# Side-chain swaps in a minibinder against shikimate kinase

The target is a bacterial shikimate kinase, an enzyme in the pathway to aromatic amino acids.

Target sequence: MYSPRSSAATRLTRCGEISMATSHRSRPVLAADLTVPNLILVGLPGSGKSTVGRALANALGRDFLDFDVEIERRQGVTVSEIFGERGEAAFRALEVALTRELKDSANLVLAPGGGWITNPSCLELLRPPAQVIYLQIDPARALARMAAEAANRPLLRHPNPLQQLERLLAARKDLYLLADHTLRVDALGEKEVVADIVALASRPLGD

The site combines loop residues such as P45 and G114 with helical surfaces bearing hydrophobic side chains (F83, M146, L165) and charged ones (D66, R167, R172). The binder has 72 residues and meets the site with two helices.

Starting binder: SARRRARIALDFAILEHLFNKLDRLADAYQGSGGEDRERVRRRMERVIREILRLIAKIQANAALLAREEAAE

Predicted complex (target, then binder):
């Protein structure tokens, strides 16, 4: 239960001194990383972009932004509804608009949707200085992870649907060849992936 | 046909979003308990049913597209 207690003098002192400092994003700041380029995570579904992205942002003291979640928040409808009611071109335009808003941003971890990387305008708006990290996973492994997360393994016992989906995922893996770094995540847990990315982001600029 | 190929691409984009949504719900499930955990589990089941329905739709359209292209 919050019982914020303030007298007029205490509230005035806190408003005058603290509101400017405490209202900005609270993040741990490494001495060498006061302002750094954004990190952009791309990869197939099941590669862990959102889970890794949130954990990575927390480890680096940065904010995390999932493009689909933010677009849904702004539009008041789901991505599926946007595709169904307005079409793919409308959704891609929303991705471009969000990308433009982020053009001069820093200290973020971004997770755009899978089709985002196929638009050169989006990449050119953010890179440089942003770095794009491809979380590479075999399509069969991605499907296995997603099926395990469903807490029900019937997907794994019906191989025909999964086999065709695996082929469709395999056809999409080359979309991410434009990434600056590739990290193979098939045998890695979330903590190992985060640690590897933190090591990349912590490299000294003078090296 | 061009329209069938476009429909498959659209459905696959929606499927990618649904899998990402399932990832997020799985995280919420691990961090919740009691009635909240059961509510998250039910949401996960709805997303799984949508995924399965969409996979079947993609498969059907892919099979039809293959026949259309082979007939040329």
């Amino acid at each position: 239960m919050y019982s914020p207690r303030s007298s007029a003098a205490t509230r005035l002192t806190r408003c005058g001194e603290i509101s400017m400092a405490t209202s900005h994003r609270s993040r741990p700041v490494l001495a060498a990383d006061l302002t750094v380029p954004n990190l952009i995570l791309v990869g197939l579904p099941g590669s862990g972009k959102s889970t890794v992205g949130r954990a990575l942002a927390n480890a680096l003291g940065r904010d995390f932004l999932d493009f689909d979640v933010e677009i849904e928040r702004r539009q008041g409808v789901t991505v599926s509804e946007i595709f169904g009611e307005r079409g793919e071109a409308a959704f891609r335009a929303l991705e471009v608009a969000l990308t433009r808003e982020l053009k001069d941003s820093a200290n973020l971890v971004l997770a755009p949707g899978g089709g985002w990387i196929t638009n050169p305008s989006c990449l050119e708006l953010l890179r440089p200085p942003a770095q794009v990290i491809y979380l590479q996973i075999d399509p069969a492994r991605a499907l296995a992870r997603m099926a395990a997360e469903a807490a029900n393994r019937p997907l794994l016992r019906h191989p025909n649907p999964l086999q065709q989906l695996e082929r469709l995922l395999a056809a999409r893996k080359d979309l991410y060849l434009l990434a600056d770094h590739t990290l193979r995540v098939d045998a890695l847990g979330e903590k190992e992936v985060v640690a590897d990315i933190v090591a990349l982001a912590s490299r000294p600029l003078g090296d | 046909s061009a329209r069938r190929r476009a429909r498959i691409a659209l459905d696959f984009a929606i499927l990618e979003h649904l899998f990402n949504k399932l990832d997020r719900l799985a995280d919420a499930y691990q961090g919740s308990g009691g009635e909240d955990r059961e509510r998250v589990r039910r949401r996960m089941e709805r997303v799984i049913r949508e995924i399965l329905r969409l996979i079947a739709k993609i498969q059907a359209n892919a099979a039809l597209l293959a026949r259309e292209e082979a007939a040329e």

All structures and effects described here are predicted, and none is measured. Each design is made from, and compared with, the best design so far.

## R to P at position 24, Q to R at position 59

Binder R24, in helix 1, forms a salt bridge with target D66 and touches V69, while binder Q59, in helix 2, rests against target Q164. Together the swaps weaken predicted binding and are dropped. No reliable pose emerges. Proline probably disrupts the helix as well as removing the salt bridge, but neither swap is tested alone.

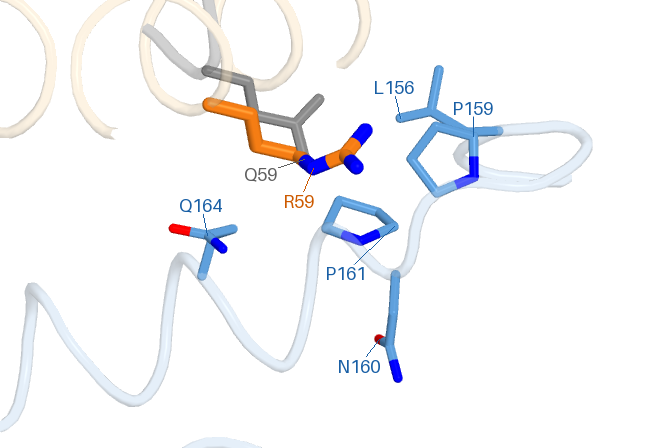
Q to R at position 59, with the old side chain gray, the new one orange, and target N160, P161 and Q164 blue. The close-ups each come from a single predicted structure, whose polar contacts are dashed; some don't hold up in repeat predictions, and the text doesn't count them.

## E to D at position 16, Q to N at position 59

Both swaps shorten a binder side chain: E16 pairs with target R172, and Q59 touches target Q164. The predicted effect is favorable, and both are kept.

D16 gives up R172, lying against target P45 and hydrogen bonding to the G114 backbone, while N59 still touches Q164. Binder F19 loses target L165, and binder D27 loses target T51. These contacts do not reveal which swap helps.

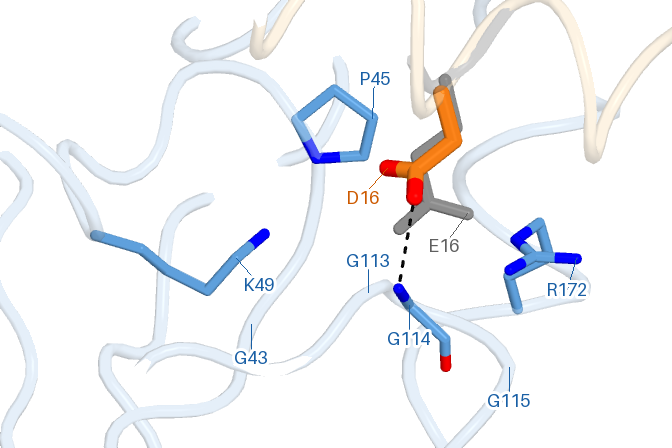
E to D at position 16, with target P45, G114 and R172.

## L to M at position 15, D to N at position 23

In helix 1, L15 grazes target L165 and D23 lies near the like-charged target E149. The variant is modelled as a compromised binder and is set aside. It has no dependable pose, so contacts cannot explain why a pair that removes an apparent repulsion fares worse.

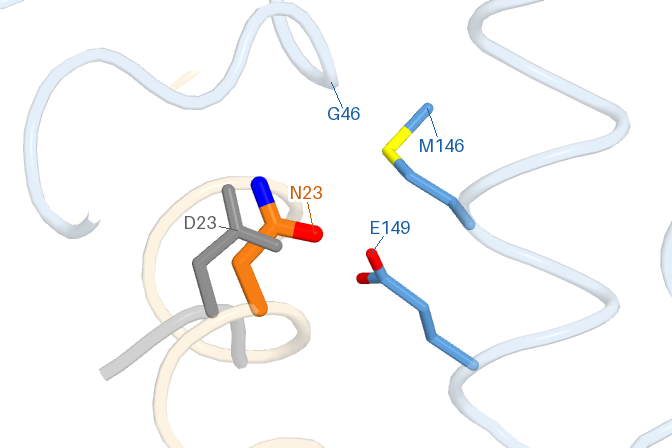
D to N at position 23, with target G46, M146 and E149.

## E to N at position 50

Binder E50, in helix 2, only brushes target S80. The computed outcome of the swap is a loss, so glutamate stays. N50 makes no lasting target contact. Its shorter reach or poorer helix propensity may be responsible.

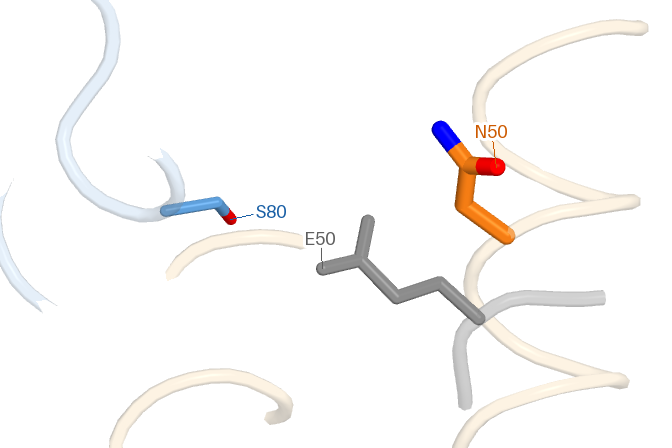
E to N at position 50, with target S80.

## D to E at position 16

Binder D16 touches target P45 and the G114 backbone. Restoring glutamate strengthens predicted binding and is carried forward. E16 keeps P45 and regains the R172 salt bridge, probably thanks to its extra methylene, and binder I58 now meets target L165.

This design differs from the start only by N59, so that swap appears helpful in itself, although its contacts do not show why.

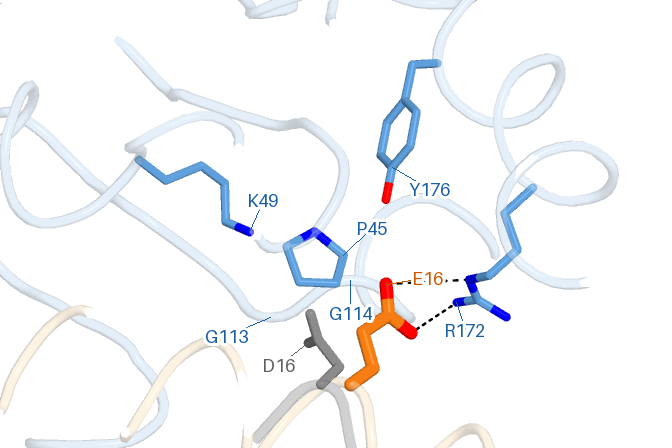
D to E at position 16, with target P45, G114 and R172.

## A to K at position 26

Binder A26, in helix 1, has no stable target contact in the best design so far. Lysine is predicted to be strongly unfavorable and is not kept.

K26 forms a salt bridge with target E149. However, binder F12 trades target L169 and R172 for Q164, and binder E16 loses its packing against R172. Accommodating the long side chain may disturb more valuable contacts further along the helix.

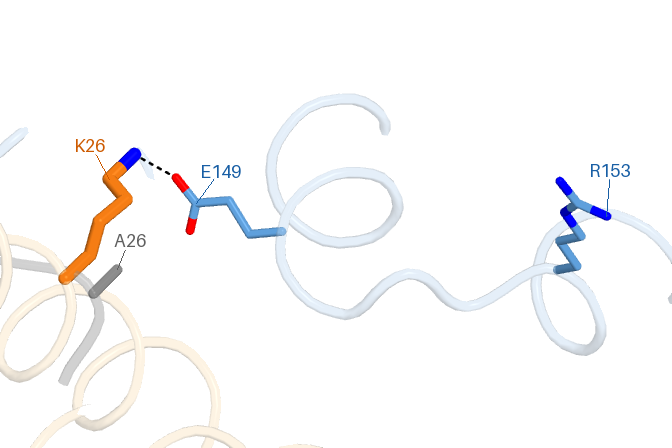
A to K at position 26, with target E149 and R153.

## A to Y at position 26, E to R at position 50

Binder A26 lacks a steady partner, while E50 at this stage hydrogen bonds to target S80. The variant behaves as a poorer binder in the prediction, and both swaps are dropped.

Y26 touches target A148 and R50 keeps the S80 bond, but the pose shifts, moving binder F12 from target L165, L169 and R172 to R167. Bulk at position 26 may again be the difficulty, although it is not isolated here.

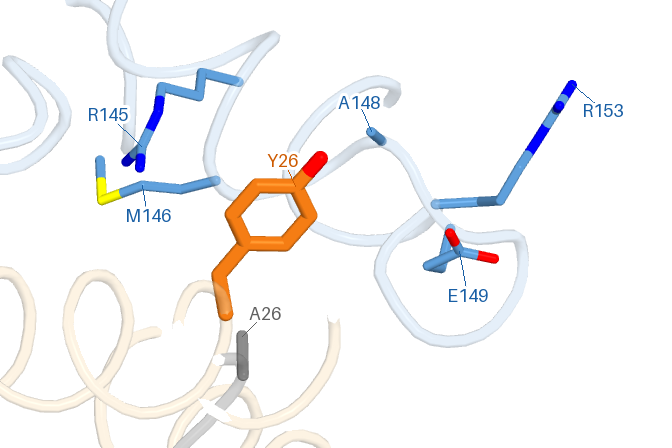
A to Y at position 26, with target A148 and E149.

## I to K at position 14

Binder I14, in helix 1, sits against target F83. The outcome for predicted binding is a large loss, and isoleucine stays. The lysine variant cannot be placed with confidence, plausibly because covering an aromatic ring calls for a hydrophobic side chain, and burying a charge is costly.

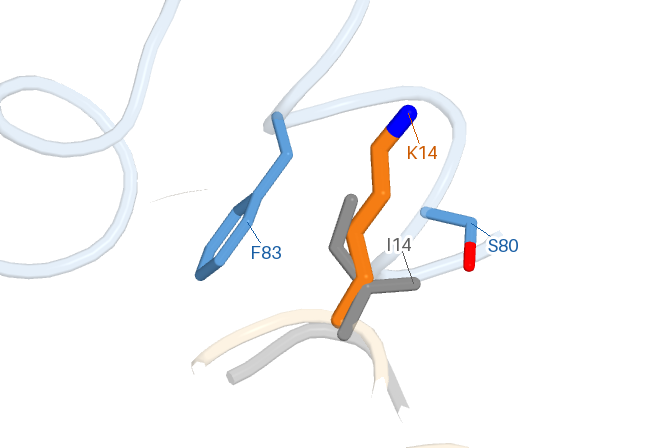
I to K at position 14, with target S80 and F83.

## A to E at position 62

Binder A62, late in helix 2, touches target Q164. Glutamate strengthens modelled binding and is retained.

E62 forms a salt bridge with target R167, and the pose shifts. Binder F12 leaves target L165, L169 and R172 for R167, while binder L15 and E16 gain target Q164 and G114, respectively. A longer polar side chain that reaches R167 probably helps secure this end of the interface.

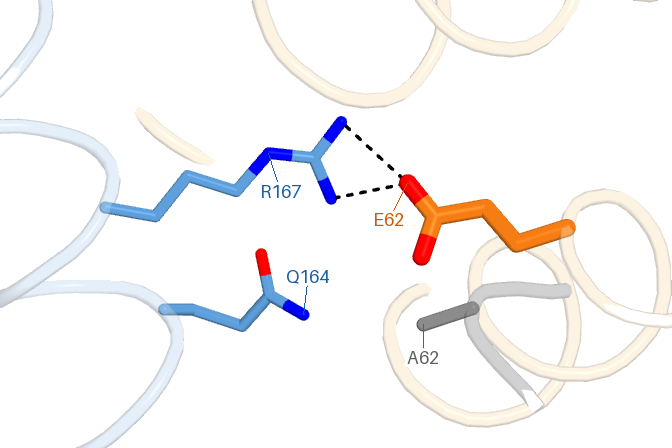
A to E at position 62, with target Q164 and R167.

## E to W at position 16, I to N at position 55

Binder E16 touches target G114 and L168 and pairs with R172. I55, in helix 2, lies against target N160, P161 and Q164. The computed effect is unfavorable, and neither swap is kept.

W16 spreads onto target L44 and P45 but cannot form the salt bridge, and N55 retains only N160. Binder H17 also exchanges packing against target D68 for F83 and F91. The lost charge pair, the reduced helix 2 packing or both could explain the result.

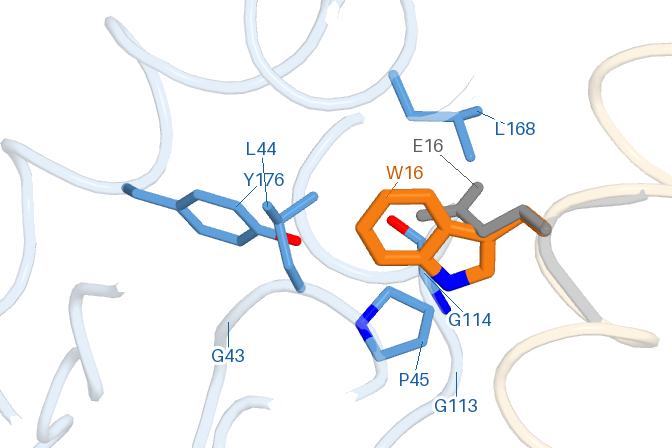
E to W at position 16, with target L44, P45, G114 and L168.

## G to R at position 31

Binder G31, in helix 1, has no persistent target contact. The arginine variant is predicted to bind about as well as the best design so far and is not adopted. R31 lies against target R54, where repulsion between like charges may cancel the added packing.

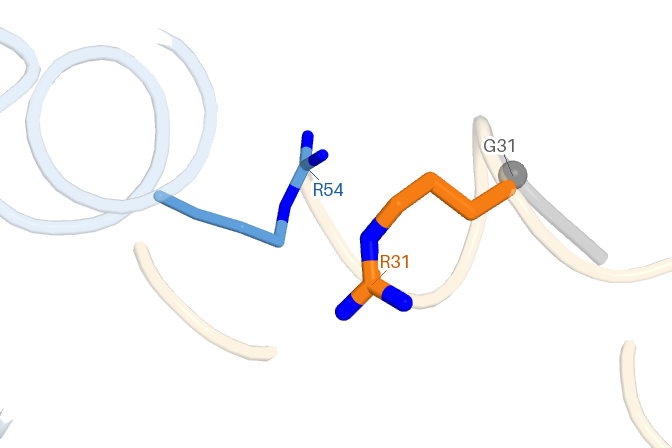
G to R at position 31, with target R54.

## F to I at position 19, D to A at position 27

In helix 1, F19 nestles among target P45, M146, P161 and L165, while D27 hydrogen bonds to target T51 and pairs with R54. The predicted outcome is a large loss, and both swaps are discarded.

I19 no longer reaches P161, and A27 only skims T51. Poorer filling of the hydrophobic patch and the missing polar links may both contribute.

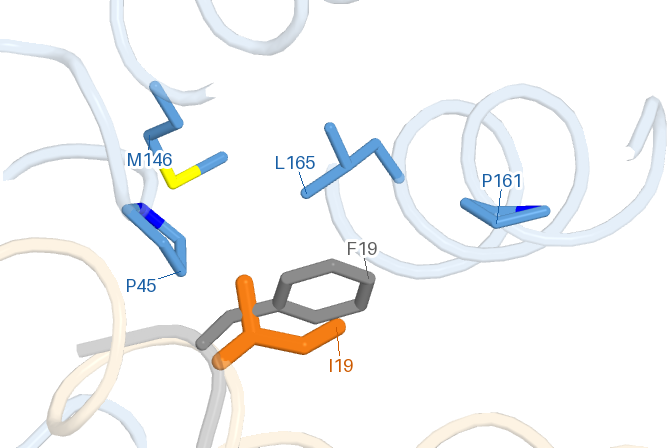
F to I at position 19, with target P45, M146, P161 and L165.

## L to F at position 10, D to M at position 27

L10, in helix 1, touches target F83 and E88, and binder D27 engages target T51 and R54. The swaps leave predicted binding essentially unchanged and are not carried forward.

F10 keeps the same partners, M27 touches T51 without the polar links, and binder H17 gains target F83, F91 and G113. D27 thus seems replaceable, which points to position 19 in the preceding loss, although compensation here cannot be excluded.

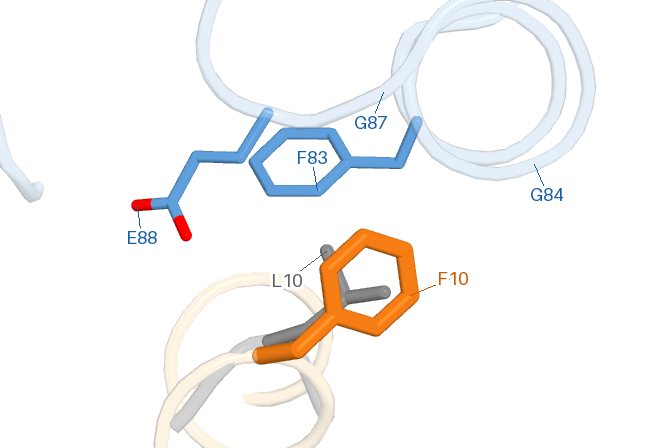
L to F at position 10, with target F83 and E88.

## N to E at position 59

Binder N59 now makes only glancing contact with target N160 and Q164. Glutamate has no appreciable computed effect, so asparagine stays. E59 hydrogen bonds to N160, and binder E45 gains target A151. The new bond may do little more than replace bonds to water.

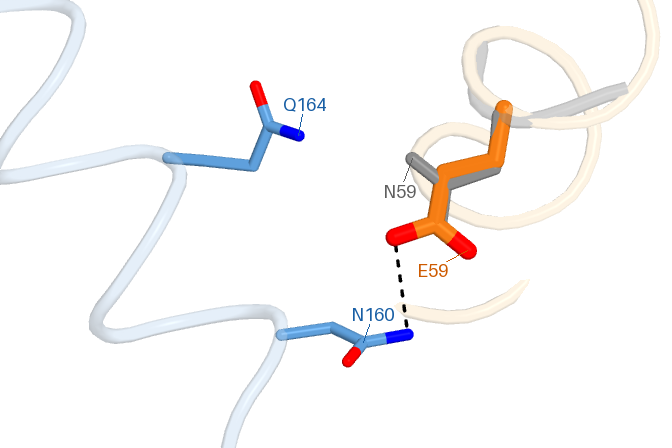
N to E at position 59, with target N160 and Q164.

## N to D at position 20, E to R at position 62

N20, in helix 1, touches target P45 and hydrogen bonds to K49, while binder E62 pairs with target R167. The variant is modelled as roughly equivalent to the best design so far and is not adopted.

D20 forms a salt bridge with K49 but approaches the like-charged target D68. R62 hydrogen bonds to target Q164 and lies against R167 despite their shared charge. Gains and penalties may balance within each position or between the two.

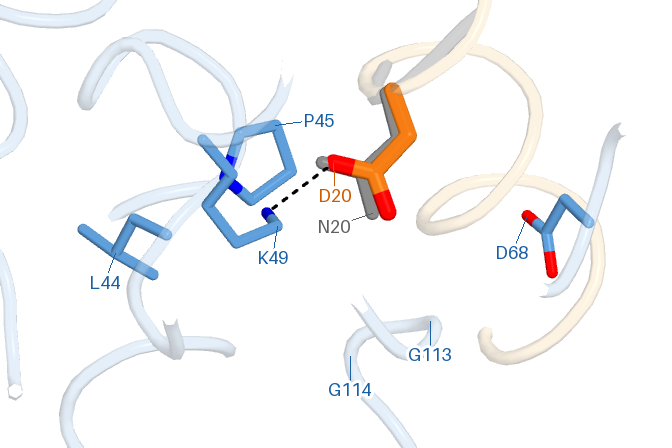
N to D at position 20, with target P45, K49 and D68.

## What the predictions favor

The best design overall carries Q to N at position 59 and A to E at position 62. It is predicted to bind far better than the start, with a confidently modelled interface.

Final binder: SARRRARIALDFAILEHLFNKLDRLADAYQGSGGEDRERVRRRMERVIREILRLIAKINANEALLAREEAAE

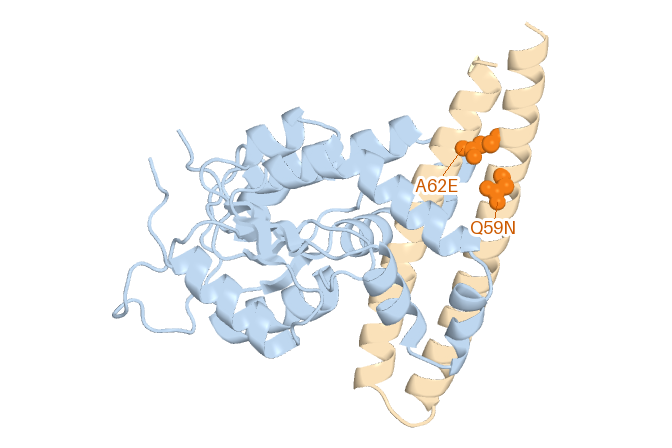
The final complex, with the target pale blue, the binder pale orange and the side chains that differ from the start as orange spheres.

Helix 1 carries most of the interface. The predictions favor hydrophobic residues at positions 10, 13 and 14 around target F83, and phenylalanines at 12, against target R167 and L168, and at 19, in the patch around target P45 and M146. Glutamate is preferred to aspartate at 16, where it reaches target R172. Binder H17, N20, D23, R24 and D27 add polar links, although 20 and 27 tolerate change in paired swaps.

On helix 2, isoleucines at 48 and 55 supply packing. Asparagine is favored over glutamine at 59, and glutamate over alanine at 62, where reach may matter as much as charge.

The predictions argue against lysine at 14 or 26 and asparagine at 50. Paired swaps also cast doubt on proline at 24, tyrosine at 26, tryptophan at 16, isoleucine at 19 and asparagine at 55. An added salt bridge or hydrogen bond does not by itself improve predicted binding, and is best judged alongside what happens across the rest of the interface.